Student: How does an antibody grip a site that mixes hydrophobic side chains, charged groups and exposed backbone? The target is a phosphotransferase system EIIB component type 2/3 domain-containing protein from Chloroflexota, and the binder is an antibody Fv.

The target sequence is: MGKLIVVACGAGINTSTIAEDSIRERMAKEGFTDVEVKRILMADIEGYLTRTDLVMIVSMMKIFRTFDVPVIQGMPFLIGSQTEKDVLLDKIVDVVKKV

The starting design is: VH: QVQLVQSGAEVKKPGSSVKVSCKASGGSSYIRNVGWVRQAPGQGLEWVGSVSRLFRTTNYARKFQGRVTITADKSSNIAYMELTSLRFEDTAVYYCARVLFGEVDIDRPLPYYDMDVWGQGTTVTVSS VL: QSALTQPPSASGSPGQSVTISCTGTYNDDGDDFRVSWYQQHAGKVPKLMIFEVSERPSGVPDRFSGSKSGNTASLTVSGLQAEDEADYYCSSYDGNKDSFVFGGGTKLTVL

A model of the two together, with the target as the first chain:
Amino acid sequence: MGKLIVVACGAGINTSTIAEDSIRERMAKEGFTDVEVKRILMADIEGYLTRTDLVMIVSMMKIFRTFDVPVIQGMPFLIGSQTEKDVLLDKIVDVVKKV
Amino acid sequence: QVQLVQSGAEVKKPGSSVKVSCKASGGSSYIRNVGWVRQAPGQGLEWVGSVSRLFRTTNYARKFQGRVTITADKSSNIAYMELTSLRFEDTAVYYCARVLFGEVDIDRPLPYYDMDVWGQGTTVTVSS
Amino acid sequence: QSALTQPPSASGSPGQSVTISCTGTYNDDGDDFRVSWYQQHAGKVPKLMIFEVSERPSGVPDRFSGSKSGNTASLTVSGLQAEDEADYYCSSYDGNKDSFVFGGGTKLTVL
């Protein structure tokens, strides 16, 4: 019923929180009330792949594998300009609209 | 580990139809995107099309438009490929495969697809 | 009609390196030319060897490597072994035609 976005990181709770909060804020601004955002560790991804509500992975590290949901490289949420963050948020919005 | 198990071999007459099933089983068996690839005897791999449960869309190679229908059962881990108006040249092994996304970043456009888990293949023979 | 052109055959002796090319002959932009490589032994199903031009799935030996330059991708098999004898296919997604394409395949023979 809902749509799940996971934000995966290796370490640094504050760094994943920044991306998580940015995505939540944008989803609320777009009026997407059925979207849940969860912060997870890279090692936890495999357990989430079985969830039928999973629609996207946002990774705070380089991923050297592929998945059956879209995977967004999220480092600009930490080190990017506001323009770069907005580009990623726009891509995330585009996926959410299509699922 | 996820496995894709396909329906058995089929012998069909020209002008008829075939419907091949592809069931995900084992472990965490939910499969979001299924692609279909065929291989005629002694020939290379040829894309047929795909279905995405995630996006609720289908994609058909231009060669098969109008003759192929690819579906996924919402309540099960089964996908189907149906090919109609069969001809002798449709004789091939038909594979299903799990379709994956690559990583997308600021500078890259939409992700590409690849196929990491393949079904065992279904031989379809079209003969009189 | 989009096409990926591969040589029909390649060969090498055990221990040598062999490179198989895959060239886009359609009007891709180069920026999106991302290629996967599949290995198929006779009578077997294809196996993904390289994705995203140069990445190896878990379990694929590091003697298989991928690269690209412009519209040409390359699969290099170093330290060639007898079990590497197989057909190799490149594949790519053509966004302009909304179609996934395979190259014609390269038969690799280990001499």

Tutor: It has to cover nonpolar surface while giving partners to the polar groups it buries. All structures and outcomes here are computed, so each verdict reflects a predicted interface and no measured affinity. H: and L: mark the heavy and light chains, target residues have no prefix, and numbering is sequential along each chain. Each mutant is built on the reference, the best design so far, and compared with it.

Student: What happens with H:L54Y and H:D105G?

Tutor: The mutant ranks far lower. In CDR-H2, H:L54 rests against V55, V69, P70 and V99. Tyrosine keeps these, reaches V95 and hydrogen-bonds to the V55 backbone. In CDR-H3, glycine trades the aspartate's contact with Q73 for a backbone bond to K91. These contacts don't explain the drop, though the ring may fit poorly.

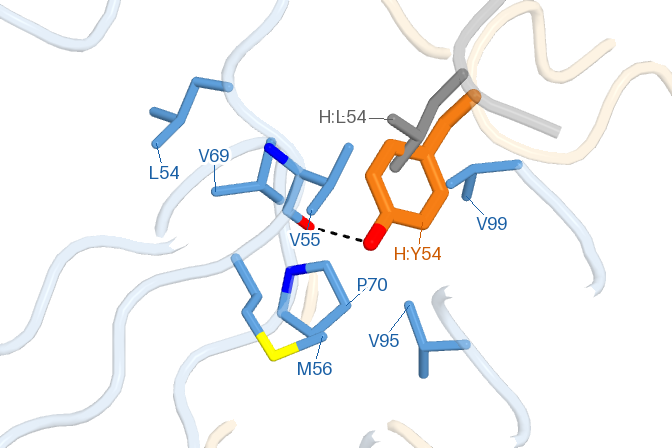
H:L54Y beside V55, V69, P70, V95 and V99, with the old side chain gray, the new one orange and target residues blue. In every panel, a dashed line is a polar contact in that particular model; the text counts only contacts that most of the models share.

Student: And H:S28T with H:F101Y?

Tutor: It ranks about level. Threonine's extra methyl group firms up a faint CDR-H1 contact with T50. In CDR-H3, tyrosine preserves the phenylalanine's backbone pairing with F67 and its packing against D68, V69 and P70, so the hydroxyl seems merely tolerated.

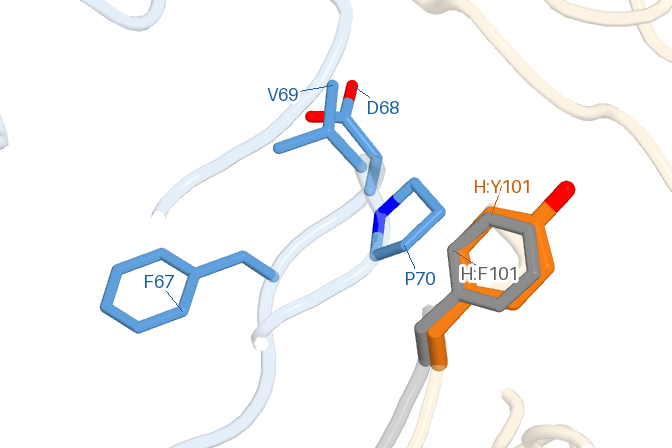
H:F101Y with target residues F67 to P70.

Student: How about H:R32G and L:E55T?

Tutor: That is a large predicted loss. H:R32, in CDR-H1, forms a salt bridge with D68, lies against D68 and V69, and hydrogen-bonds to the backbone of L49 and R51. Glycine only grazes D68. In CDR-L2, threonine gives up the glutamate's contact with F64. The arginine's network is the likelier cost, though the replacements come together.

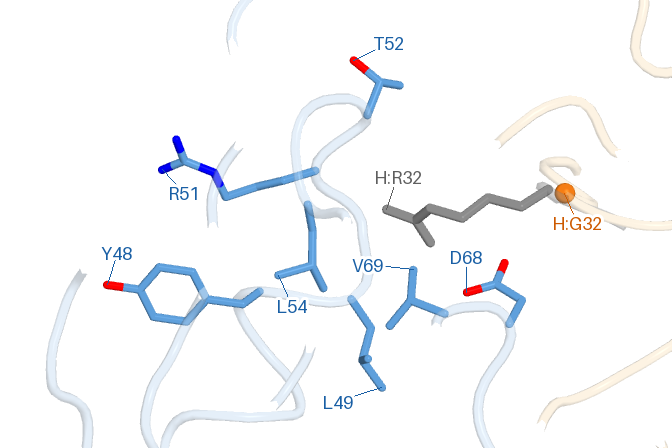
H:R32G near L49, R51, D68 and V69.

Student: What do H:G102N and H:I106V do?

Tutor: The ranking hardly moves. Asparagine, like the glycine, only brushes T66. H:I106, in CDR-H3, covers P76, E84, V87 and L88, whereas the shorter valine keeps just L88 and adds a backbone bond to K91. Full coverage of this helical patch appears dispensable.

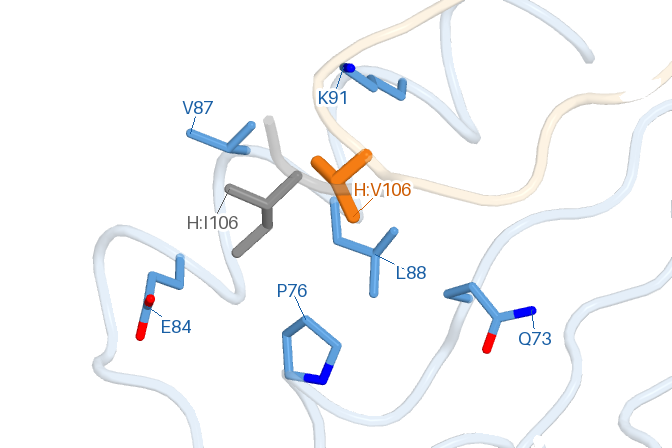
H:I106V with P76, E84, V87, L88 and K91.

Student: Suppose we combine H:R32Y and H:F101S.

Tutor: The mutant scores far below the reference, and its placement is too uncertain for new contacts to be read. Tyrosine lacks the charge that pairs with D68, and serine lacks the ring that covers D68 to P70. Removing both may undermine the hold on that loop.

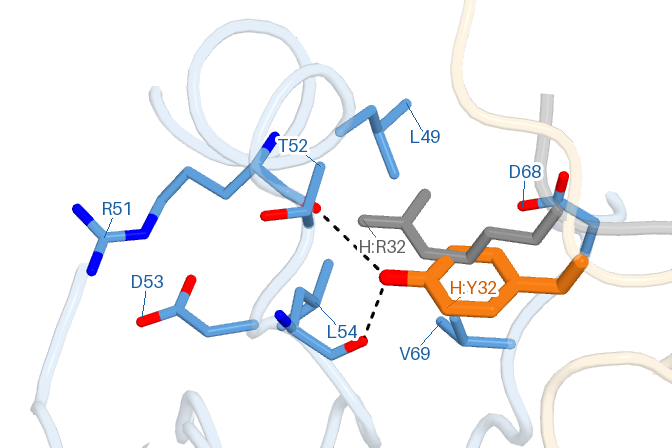
H:R32Y with L49, R51, D68 and V69.

Student: What about H:R32T with H:D114P?

Tutor: It is predicted to bind much worse. Threonine touches D68 and bonds to its backbone, but the salt bridge and the bonds to L49 and R51 disappear, as expected of a short, neutral side chain. Proline sits closer against T66 than the aspartate does, though it may also constrain CDR-H3.

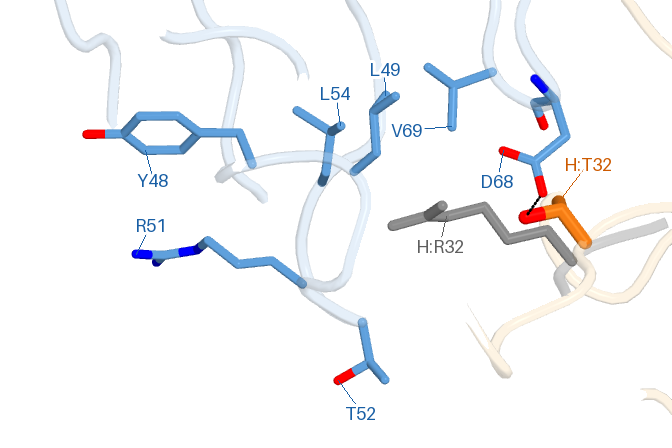
H:R32T beside L49, R51, D68 and V69.

Student: How do H:L54W and L:E55V fare?

Tutor: They rank far worse. Tryptophan retains V55 and V99 but loses V69 and P70, while valine scarcely reaches F64. H:R32 also loses its backbone bond to D68, and H:V104 leaves I72 and K91. The bulky indole may shift the binder, though the valine could contribute.

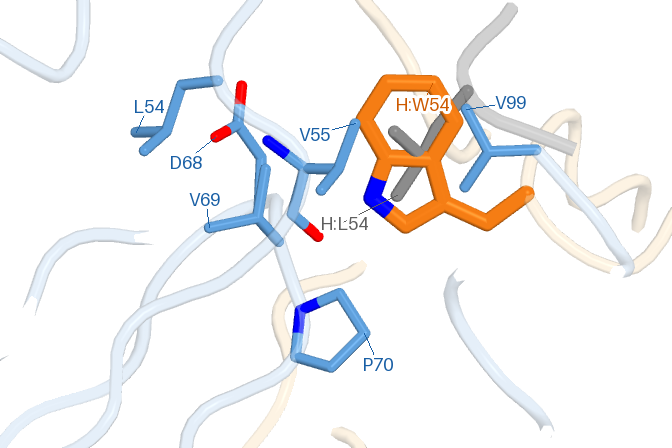
H:L54W among V55, V69, P70 and V99.

Student: And H:Y30T plus H:D114R?

Tutor: This pair gives a predicted loss. The H:Y30 ring in CDR-H1 lies against T52, whereas threonine only skims T50, T52 and D68. The new arginine contacts T66, but L:F51 loses R65. Either the missing ring or added positive charge near R65 could be responsible.

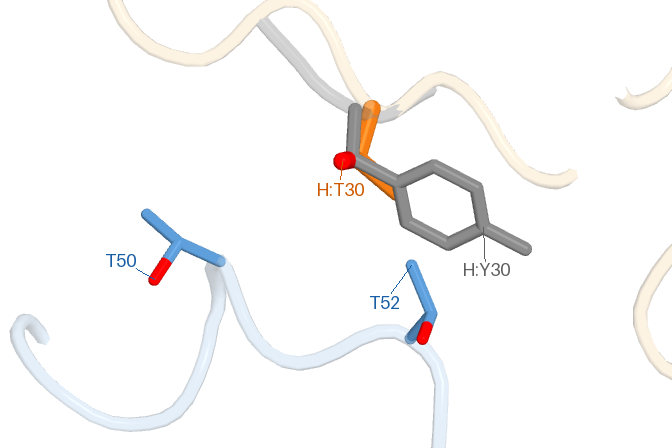
H:Y30T next to T50 and T52.

Student: What comes of H:D105K and L:F51Y?

Tutor: The mutant roughly ties with the reference. Lysine swaps the Q73 contact for a backbone bond to K91, and H:V104 loses its backbone pairing with Q73. In the light framework, tyrosine keeps R65 and T66 and exchanges packing against F64 for a bond to its backbone. The tolerated charge reversal suggests that H:D105's charge matters little.

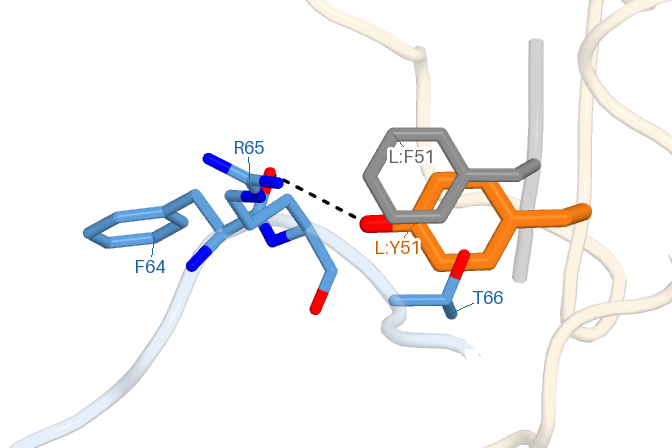
L:F51Y with F64, R65 and T66.

Student: What if H:F101Y comes with H:I106F?

Tutor: There is essentially no predicted change. Tyrosine again preserves the contacts from F67 to P70. Phenylalanine keeps E84 and L88, loses P76 and V87, and adds a backbone bond to K91. That patch seems to accept hydrophobic side chains of quite different sizes.

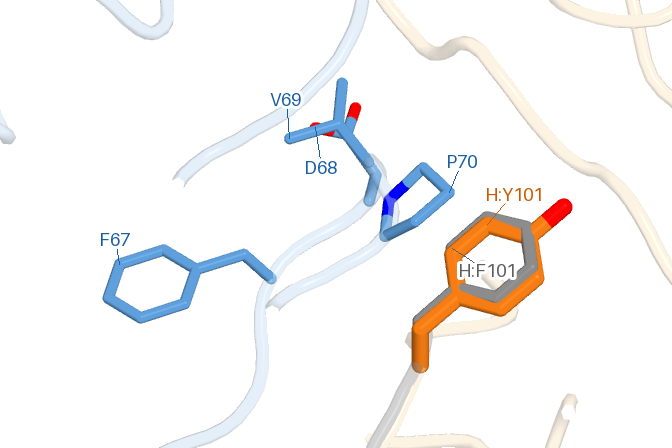
H:F101Y against F67, D68, V69 and P70.

Student: How does H:L100A with H:P109S turn out?

Tutor: It is a predicted gain, and both CDR-H3 replacements enter the reference. Alanine keeps T66 and F67 but releases D68, which H:R98 now touches, while H:D114 settles against T66. Serine grazes K91 where proline has no steady contact, and H:R108 no longer sits near the like-charged K62. Less bulk or a more flexible loop may improve the fit, but neither replacement is isolated.

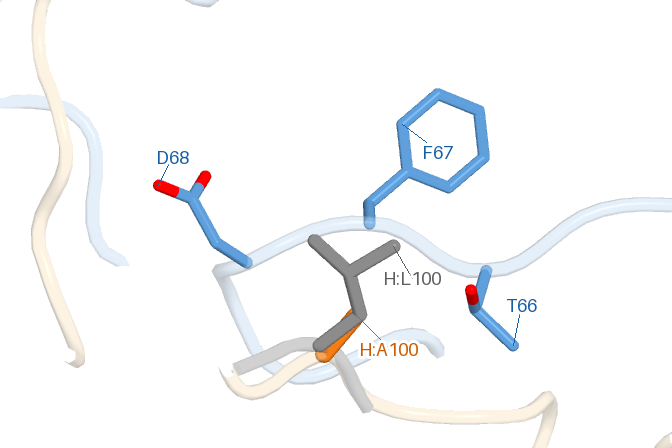
H:L100A beside T66, F67 and D68.

Student: What about H:Y30A and H:R98Y?

Tutor: The mutant scores far below the new reference. Alanine loses T52 and only brushes T50 and D68. Tyrosine removes a positive charge near R65 and hydrogen-bonds to D68, which looks helpful, yet H:R32 loses its backbone bond to D68. Losing the H:Y30 ring and disturbing the D68 network are both plausible costs.

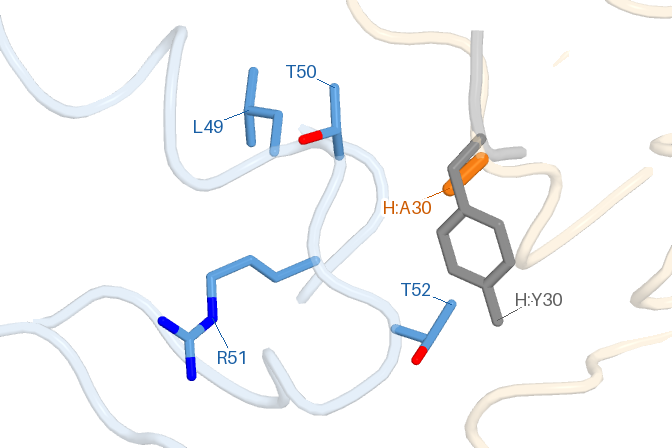
H:Y30A with target residues L49 to T52.

Student: And H:D105T together with H:D114Q?

Tutor: The ranking stays about the same. Threonine holds the contact with Q73, and glutamine stays against T66 without the aspartate's hydrogen bond. Neither negative charge appears essential, which makes sense beside these neutral partners.

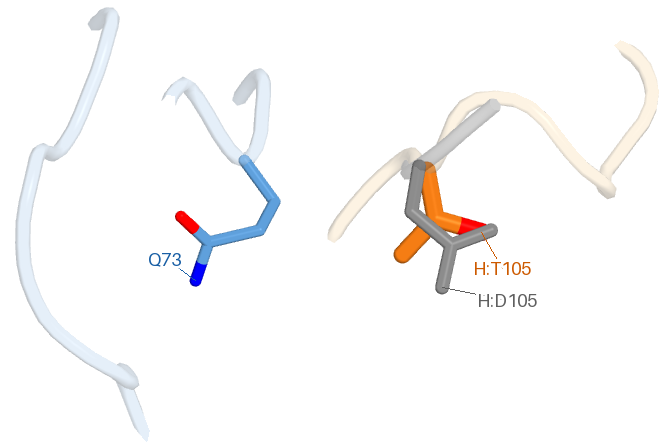
H:D105T next to Q73.

Student: What happens with H:R32G and H:G102D?

Tutor: It ranks far lower. At H:32 only the backbone bond to D68 survives, while the new aspartate grazes T66 and V71 much as glycine does. H:I106 also loses P76, and H:D114 its packing against T66. A large loss with a different partner replacement strengthens the case for the arginine.

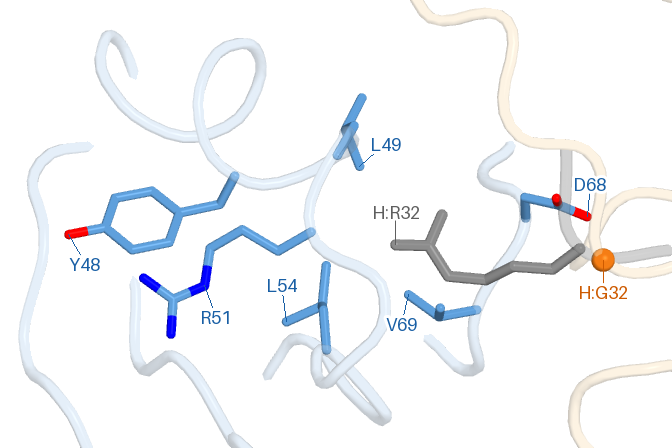
H:R32G with L49, R51, D68 and V69.

Student: How about H:R32Y with H:L54F?

Tutor: The predicted loss is large. Tyrosine covers D68 and V69 and bonds to the backbone of R51 and T52, but offers no salt bridge. Phenylalanine keeps the leucine's partners and adds V95, while H:I106 slips off V87 and L88. Plentiful contacts apparently cannot make up for the lost charge, a poorly fitting ring, or both.

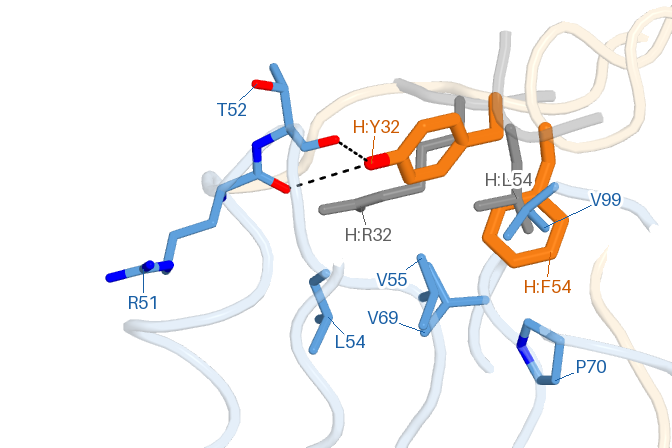
H:R32Y and H:L54F with R51, T52, V55, V69, P70 and V99.

Student: And H:Y30F with H:R32N?

Tutor: The mutant is predicted to bind worse. Phenylalanine keeps T52, so that contact needs no hydroxyl. Asparagine bonds to the D68 backbone, and H:N33 gains a bond to D68, but the salt bridge and the links to L49 and R51 are gone. Those polar contacts may soften the loss without replacing arginine's reach and charge.

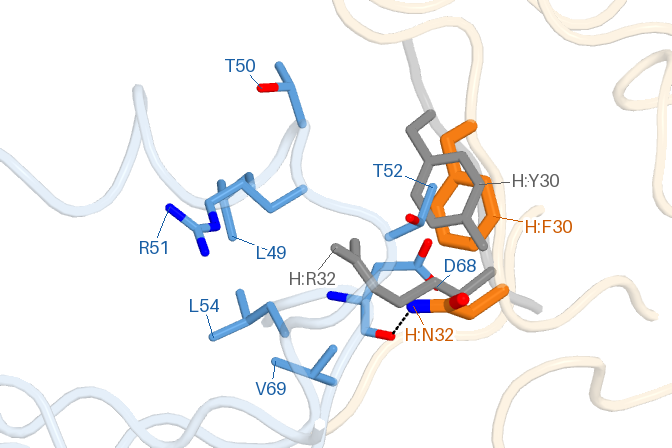
H:R32N and H:Y30F near L49, R51, T52 and D68.

Student: What do H:P111R and H:Y113L do?

Tutor: They rank higher, and both are carried into the reference. Neither proline nor arginine at H:111 has a steady target contact, and leucine only brushes T66, where tyrosine has none. Elsewhere, H:Y30 gains T50 and the backbones of H:D105 and H:I106 bond to K91, while H:E103 loses V71 and its bond to Q73. Those K91 bonds also appear in losing mutants, so the contacts don't explain the gain. An indirect effect on CDR-H3 shape is possible.

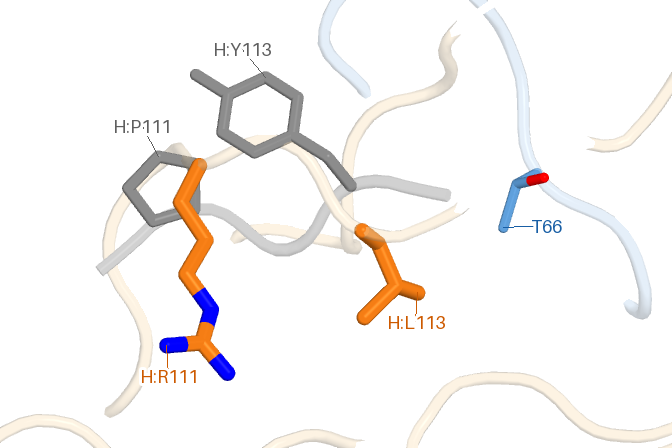
H:Y113L and H:P111R with T66.

Student: What about H:I31R and H:V99R?

Tutor: This mutant ranks worse. Isoleucine only grazes D68, whereas the arginine at H:31 lies against it and bonds to the backbone of the target's R51 and L54. H:99 remains marginal to D68. H:E103 gains a salt bridge with K62, but H:R32 loses its bond to L49, H:S28 its bond to E46, and H:Y30 its contact with T50. The neighbouring arginine may disrupt the seating of CDR-H1, though H:V99R could share the blame.

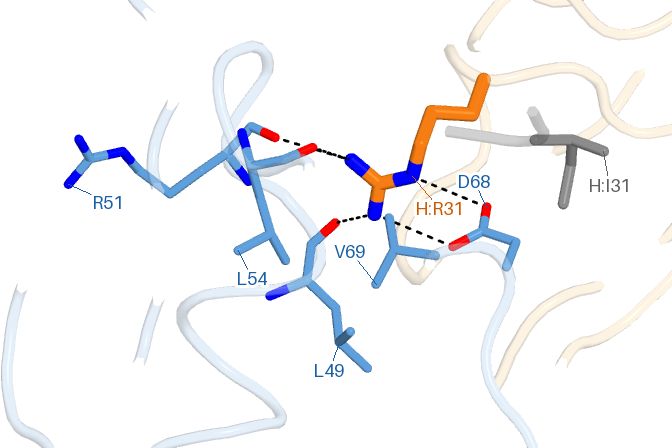
H:I31R near L49, R51, L54, D68 and V69, with the old binder laid onto the new pose.

Student: Which design comes out best overall?

Tutor: The one carrying H:L100A, H:P109S, H:P111R and H:Y113L, all in CDR-H3. It ranks far above the start, and its predicted interface is confident.

Its sequence is: VH: QVQLVQSGAEVKKPGSSVKVSCKASGGSSYIRNVGWVRQAPGQGLEWVGSVSRLFRTTNYARKFQGRVTITADKSSNIAYMELTSLRFEDTAVYYCARVAFGEVDIDRSLRYLDMDVWGQGTTVTVSS VL: QSALTQPPSASGSPGQSVTISCTGTYNDDGDDFRVSWYQQHAGKVPKLMIFEVSERPSGVPDRFSGSKSGNTASLTVSGLQAEDEADYYCSSYDGNKDSFVFGGGTKLTVL

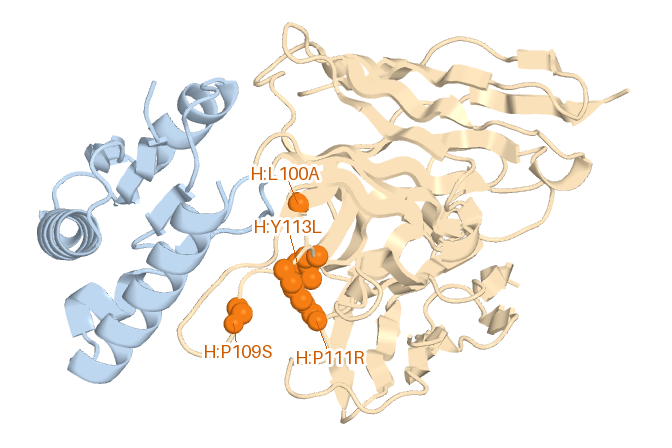
The whole final complex, with the target pale blue, the binder pale orange and side chains that differ from the start as orange spheres.

Student: So what does this target want from a binder?

Tutor: The predictions favor arginine at H:32, long and charged enough to link D68 with the backbone of L49 and R51. They favor an aromatic ring at H:30 against T52, another at H:101 over D68 to P70, and leucine at H:54 against V55, P70 and V99. Backbone pairing from H:F101 to F67 and from H:V104 to V71 and Q73 holds CDR-H3 along the target's loop and strand.

A small side chain at H:100 and replacement of the prolines at H:109 and H:111 accompany the gains, while H:105 and H:106 tolerate variety. The predictions disfavor replacing H:R32, shrinking H:Y30, putting an aromatic ring at H:54, or adding arginines at H:31 and H:99 together. Since every mutant pairs two replacements, these single-position preferences remain inferences.